# Mutational analysis of a minibinder against a Flavobacteriales nucleotidyltransferase

The target is a nucleotidyltransferase from Flavobacteriales, possibly a single domain of the protein. Its site is largely helical and mixes aromatic, aliphatic and charged side chains.

Target sequence: MELDIRYKQRFANYTKALEQLKKALYYFEENAKNEKNDFLEIIGISVIKSFEFSFELAWNLMKDYATYQGITNVAGSRDAIREAFAMGLINEKNQMIWREMIISRNQSSHTYNQSTATDILKKIKEDYLFAFQDFEEKMKPLSQ

Starting 80-residue binder: SLDGVIAGLEKLAKKDPDAARVLASARKRRHTTSPFIISAFKHILPIFQHTDEVRNNNGDDDGGDDDDDDDDADDDDFFN

Here is the predicted structure of the unmutated complex.
């Protein structure tokens, strides 16, 4: 892989982060079948932190690619996601999901809260991982 | 053995209450022989190390360009 271009380097790390998130979810789901204890809680924390990392990589990848295309004034995650959608990098079915991720990311920045964590974990499993994977597939041919 | 995981978490727990919570769980299970539990904790430690590096790399040199609700992550060295 040619990694001289910033967004391509970011994409390689994004792919690694998604594999980390998938594995964290695996441990969470497997443990939930057998035990309902503090171990499940700390695995849940790790899933949320993996989501945070993956989200940060995702919007910075969007920003780096926008910069490569000559687009300026991408200040943060909302701007990056808006530009990525305009460039066709986010499937229409995921538009609202990416906006929900912004909210979840802000909520997770604070000290861990069990009710908030439960809601975010459900969204990661049901929606966010798939949105991340769809974006990965859009970026893959551009990062070759 | 979870001794390496516990040592890594001890460094992080001073700054991160979530790492402190994970540390307590790992200490409780220090002598486990469960391959699943050992593997899970070994996977968990790097996740907390990633988050610590992101939060410690708060030197945002983009000036006023960043949205205040976002964290900037430089992850290139972490996986290499």
């Amino acid at each position: 892989m040619e990694l001289d271009i910033r967004y391509k380097q970011r994409f390689a790390n994004y792919t690694k982060a998604l594999e980390q998130l998938k594995k964290a979810l695996y441990y969470f789901e497997e443990n939930a079948k057998n035990e309902k204890n503090d171990f499940l809680e700390i695995i849940g924390i790790s899933v949320i932190k993996s989501f945070e990392f993956s989200f940060e990589l995702a919007w910075n990848l969007m920003k780096d690619y926008a910069t490569y295309q000559g687009i300026t004034n991408v200040a943060g995650s909302r701007d990056a996601i808006r530009e990525a959608f305009a460039m066709g990098l986010i499937n229409e079915k995921n538009q609202m999901i990416w906006r929900e991720m912004i909210i979840s990311r802000n909520q997770s920045s604070h000290t861990y809260n069990q009710s908030t964590a439960t809601d975010i974990l459900k969204k990661i499993k049901e929606d966010y991982l798939f949105a991340f994977q769809d974006f990965e597939e859009k970026m893959k041919p551009l990062s070759q | 053995s979870l001794d390496g995981v516990i040592a890594g978490l001890e460094k992080l727990a001073k700054k991160d209450p979530d790492a402190a919570r994970v540390l307590a769980s790992a200490r409780k299970r220090r002598h486990t022989t469960s391959p699943f539990i050992i593997s899970a904790f070994k996977h968990i430690l790097p996740i907390f190390q990633h988050t610590d590096e992101v939060r410690n790399n708060n030197g945002d040199d983009d000036g006023g360009d960043d949205d205040d609700d976002d964290d900037d992550a430089d992850d290139d060295d972490f996986f290499n």

All structures and binding effects here are computed, not measured, and may be mistaken. Residues belong to the binder unless marked as the target's. Each step modifies the running best, initially the starting binder, and is compared with it.

## Step 1

D69E/D70H is predicted to leave binding about unchanged. Both positions lie in helix 4, where D69 has no stable contact and D70 only grazes target G76 and R78. Neither replacement engages the target.

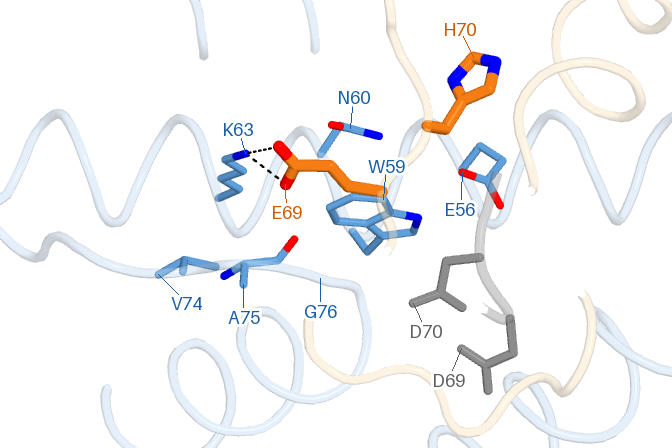
D69E/D70H near target E56, W59 and G76, with old side chains gray, new ones orange and target residues blue. Dashes in these pictures mark polar contacts in a single prediction; only those that persist from model to model count as bonds in the text.

## Step 2

D16F/D66E is predicted to impair binding. Loop residue D16 forms a salt bridge with target K49, which phenylalanine cannot reproduce. Position 66 stays out of contact, so the lost charge pair is the likelier cause, although the binder also repositions.

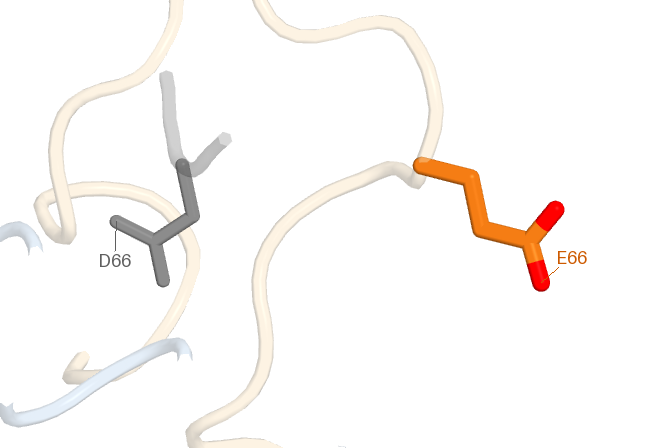
D66E, with no target residue close enough to draw.

## Step 3

A40E/F41H is predicted to impair binding severely. In helix 3, A40 rests against target Y27 and F39, and F41 also meets target F39. The variant cannot be placed reliably, so its contacts are unknown, but polar groups plausibly suit this aromatic patch poorly.

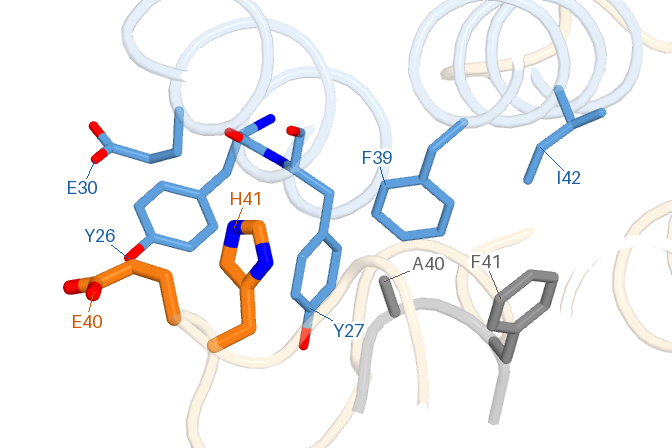
A40E/F41H overlaid on the earlier pose, near target Y27 and F39.

## Step 4

For I47V/D76A/F79T, predicted binding is essentially the same. The shorter V47 keeps target Q20 and K49 but loses S46. D76 gives up its hydrogen bond to target N13, and F79 its contacts with target N13, K16 and F53, suggesting that these tail interactions are dispensable.

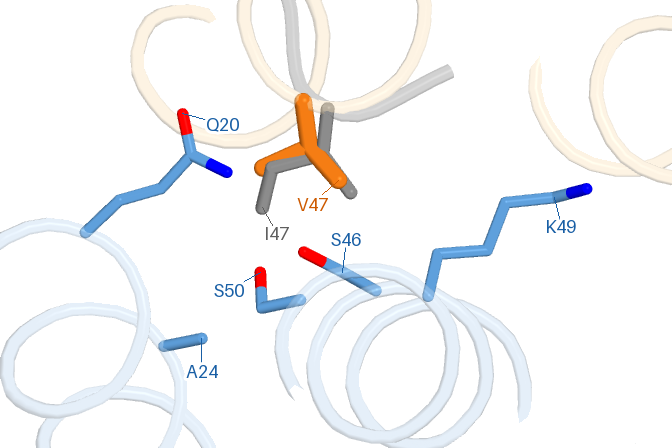
I47V near target Q20, S46 and K49.

## Step 5

V22I/R29Y/H50F is predicted to improve binding greatly and becomes the running best. In helix 3, H50 touches only target F53, whereas F50 also reaches target N13, A17, K16 and Q20. In helix 2, I22 adds target I45 to its contact with I42, and Y29 replaces a salt bridge to target D38 with a hydrogen bond. The pose changes too. Broader nonpolar burial by F50 is an attractive explanation, but no mutation is tested alone.

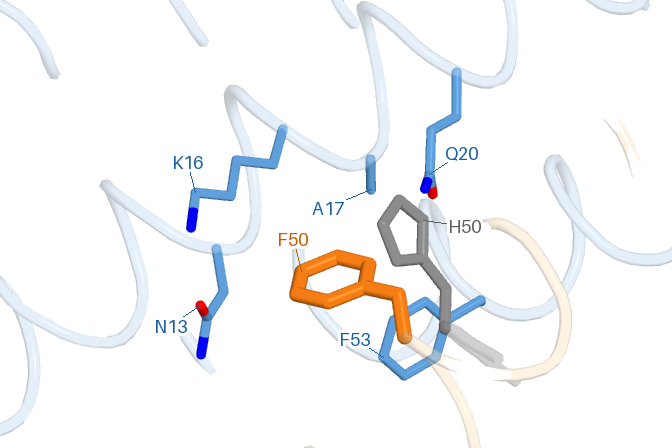
H50F among target N13, K16, A17, Q20 and F53.

## Step 6

G64A/F79W has a neutral predicted effect on binding. Loop residue 64 loses a glancing contact with target E56. W79 reaches target R82, Q95 and R99, where F79 now has no partner, yet this added surface brings no evident benefit.

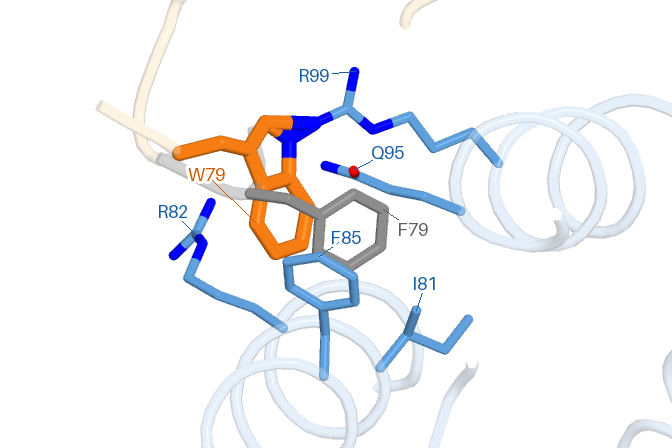
F79W near target R82, Q95 and R99.

## Step 7

A40R/R55K is predicted to impair binding. R40 still meets target Y27 and F39, but neighboring F36 and S39 lose packing against target Y27, perhaps displaced by its bulk. K55, further along helix 3, lacks the arginine's salt bridge to target E56.

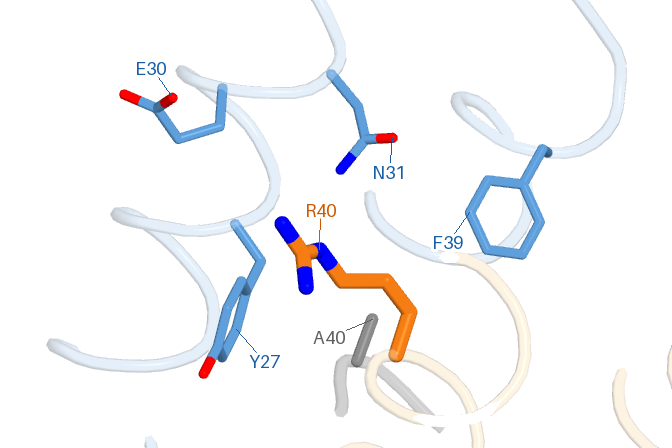
A40R beside target Y27 and F39.

## Step 8

With S39D/T51V/A73D, little change in binding is predicted. D39 keeps the contact with target Y27 and adds a hydrogen bond, while V51 adds target K49 to its contact with F53. Position 73 loses only marginal contacts. These substitutions appear tolerated, but are not kept.

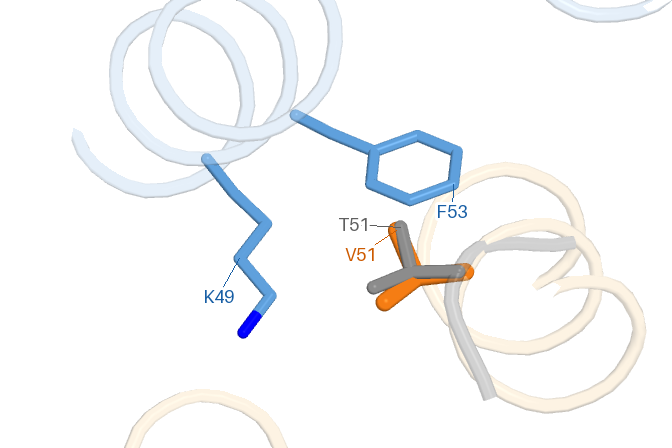
T51V beside target K49 and F53.

## Step 9

V54L/A73V is predicted to impair binding sharply. L54 retains target F53 and gains N13, but F50 loses that same asparagine, and P46 and I47 lose their hold on target Q20. V73 makes no lasting contact. The larger leucine may crowd helix 3 out of its seat.

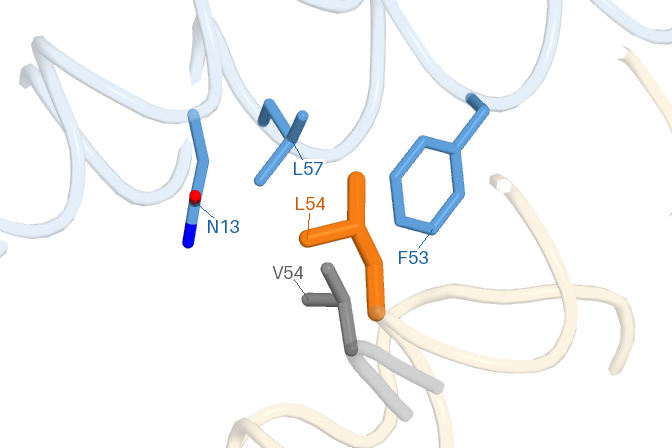
V54L near target N13, F53 and L57.

## Step 10

I44M/G64A is predicted to improve binding and is carried forward. I44 in helix 3 touches only target S46, while the longer, flexible methionine also reaches target F39, I42 and I43. A64 makes no contact and was part of a neutral pair in step 6, so better filling of this hydrophobic patch probably explains the gain.

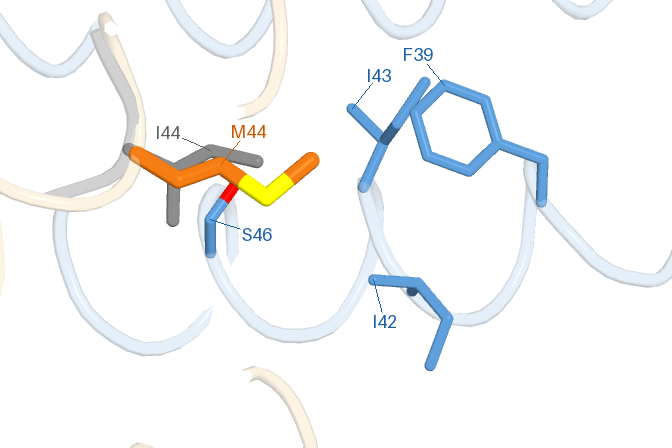
I44M against target F39, I42, I43 and S46.

## Step 11

Y29R/A40V/D69Y is predicted to impair binding. R29 restores the salt bridge to target D38, V40 adds target I43, and the previously idle position 69 reaches target I102 and N106. However, S39 and H43 lose hydrogen bonds to target Y27, and M44 loses target F39. As in step 7, enlarging residue 40 may disturb its neighbors.

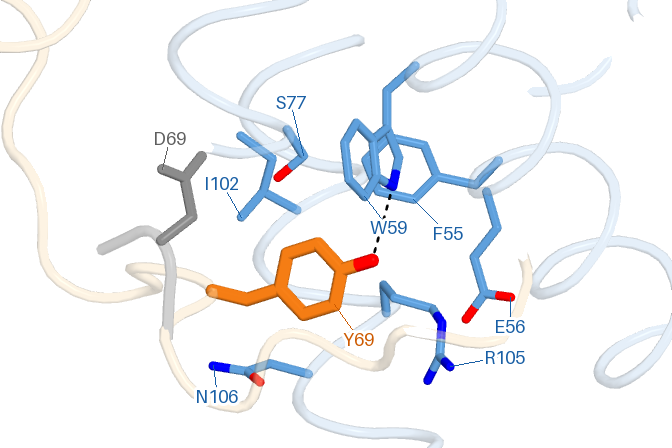
D69Y near target I102, R105 and N106.

## Step 12

F36I/D70N is predicted to impair binding. Early in helix 3, the F36 ring covers target Y27, E30, N31 and F39, whereas isoleucine merely brushes target N31. Position 70 had little contact to lose, pointing to the missing ring. The salt bridge from R21 to target E41 also disappears.

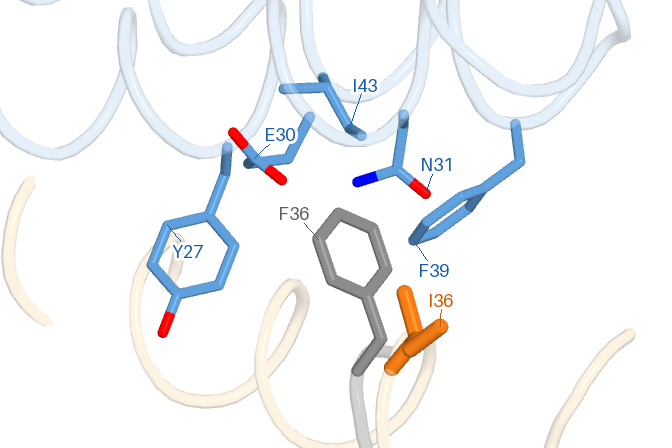
F36I near target Y27, E30, N31 and F39.

## Step 13

S25I/R55F/D61E is predicted to impair binding substantially. I25 in helix 2 extends its contacts from target I42 to D38 and E41, placing a nonpolar group against acids. F55 forfeits the salt bridge to target E56, while E61 preserves one to target R10. The binder moves and F36 loses target Y27 and E30, so blame is hard to assign.

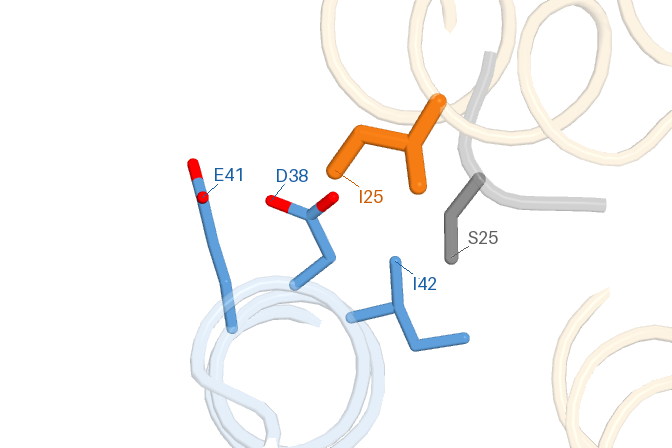
S25I beside target D38, E41 and I42.

## Step 14

S39A/F50V/V54T is predicted to impair binding heavily. V50 retains only target F53, giving up the ring's reach to target N13, K16, A17 and Q20. A39 cannot hydrogen-bond to target Y27, and T54 still touches target F53. The result supports a large ring at position 50 without isolating its contribution.

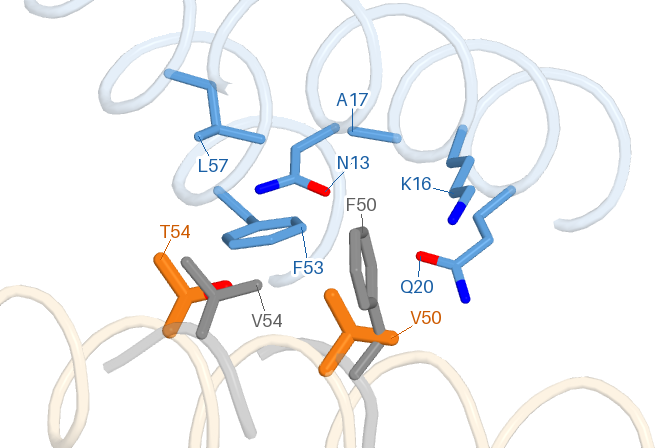
F50V/V54T near target N13, A17, Q20 and F53.

## Step 15

I22V/M44Y/A64F is predicted to impair binding markedly. V22 loses target I45. Y44 trades target F39 and I42 for A24, and F36 loses much of its packing, suggesting that a rigid ring fits worse than methionine here. New contacts from F64 to target R10, E56, L57 and N60 do not compensate.

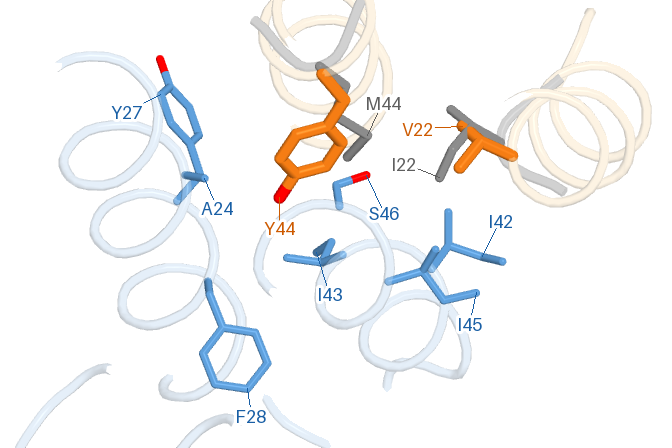
M44Y/I22V near target A24, I42, I43 and I45.

## Step 16

S25R/F36R/D74Q is predicted to impair binding strongly. R25 exchanges target I42 for a salt bridge to E41, while R21 loses its own bridge to that acid, possibly through competition. R36 hydrogen-bonds to target N31 but abandons target Y27 and E30 as the binder shifts. Position 74 remains out of contact.

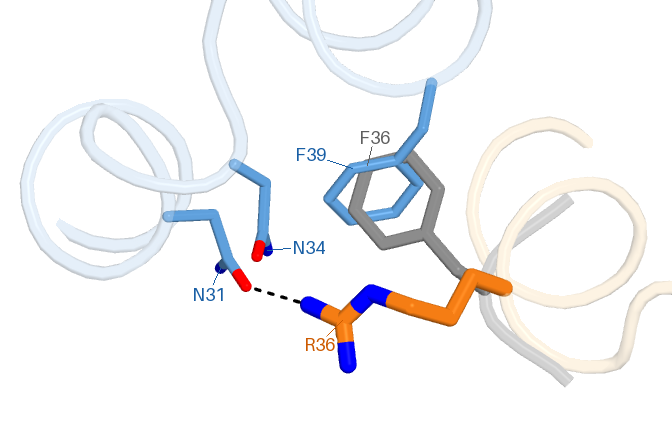
F36R near target N31, N34 and F39.

## Step 17

Y29R/F41L/P46A is predicted to improve binding, giving a new running best. R29 regains the salt bridge to target D38, L41 keeps target F39, and A46 keeps the backbone hydrogen bond to target Q20. Nearby, H43 gains contacts with target Q20 and A24. Removing proline may relax helix 3, but the credit cannot be divided, and Y29R also appeared in the unfavorable step 11.

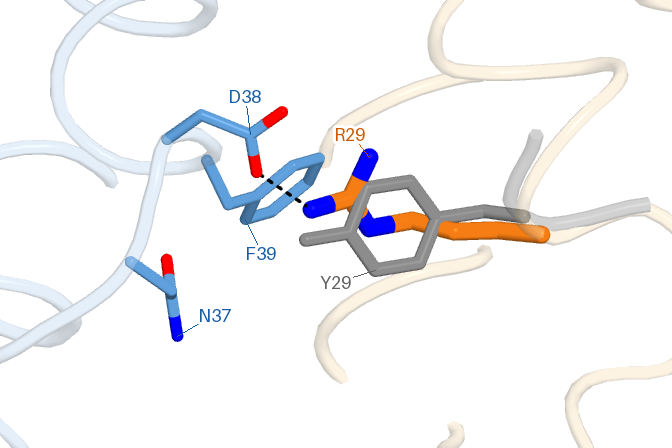
Y29R beside target N37, D38 and F39.

## Step 18

R29F/F36I/D76N is predicted to impair binding. F29 still meets target F39 but cannot pair with target D38. I36 only skims target Y27 and N31, echoing step 12, and position 76 makes no contact either way. Both interface losses could contribute.

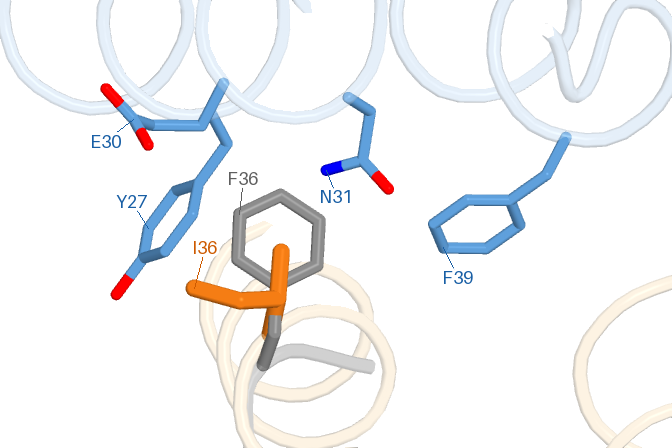
F36I near target Y27, E30, N31 and F39.

## Step 19

R21Y/D72I/D77P is predicted to impair binding. Y21 adds target I42 but reduces the salt bridge with target E41 to a hydrogen bond. I72 gains target R99 and I102, while F78 loses both, along with target R78. P77 makes no contact and may distort helix 4.

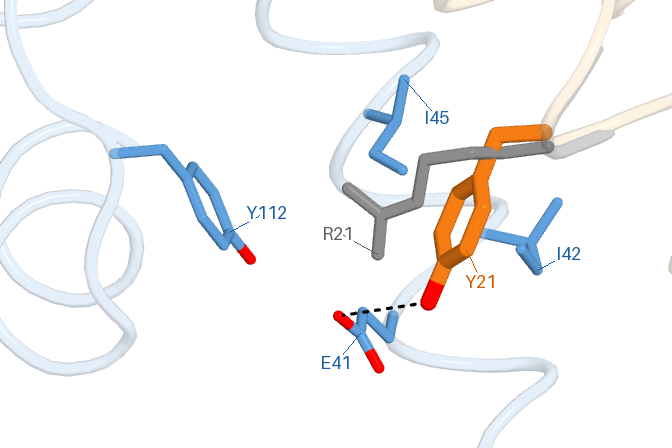
R21Y near target E41, I42, I45 and Y112.

## Final design and preferences of the target

The best design is that of step 17, which differs from the start by V22I/F41L/I44M/P46A/H50F/G64A. It is predicted to bind far better, with a confidently modelled interface.

Final sequence: SLDGVIAGLEKLAKKDPDAARILASARKRRHTTSPFIISALKHMLAIFQFTDEVRNNNGDDDGADDDDDDDDADDDDFFN

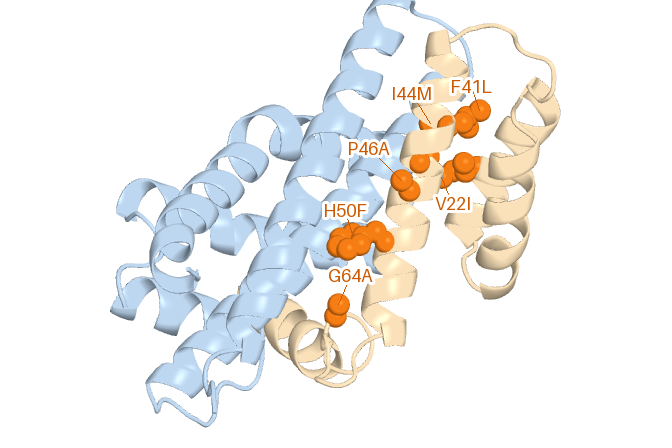
The final complex, with the target pale blue, the binder pale orange and side chains differing from the start as orange spheres.

The predictions favor an interface carried by helix 3. It presents phenylalanine at 36 against target Y27, E30 and N31, a flexible hydrophobe at 44 against target F39, I42 and I43, and phenylalanine at 50 between target N13, A17, Q20 and F53. Small A40, nonpolar L41 and compact V54 complete this face, with H43 lying against target Q20, A24 and Y27.

Around this core, the favored designs place I22 against target I42 and keep complementary charges: D16 with target K49, R21 with target E41 and R55 with target E56. Position 29, facing target D38, accommodates arginine or tyrosine.

The predictions disfavor removing the rings at 36 or 50, enlarging 25, 40 or 54, placing tyrosine at 44, and making 40 and 41 polar. Extra contacts from the acidic tail bring no evident gain. Because mutations are made in groups, each of these preferences remains an inference.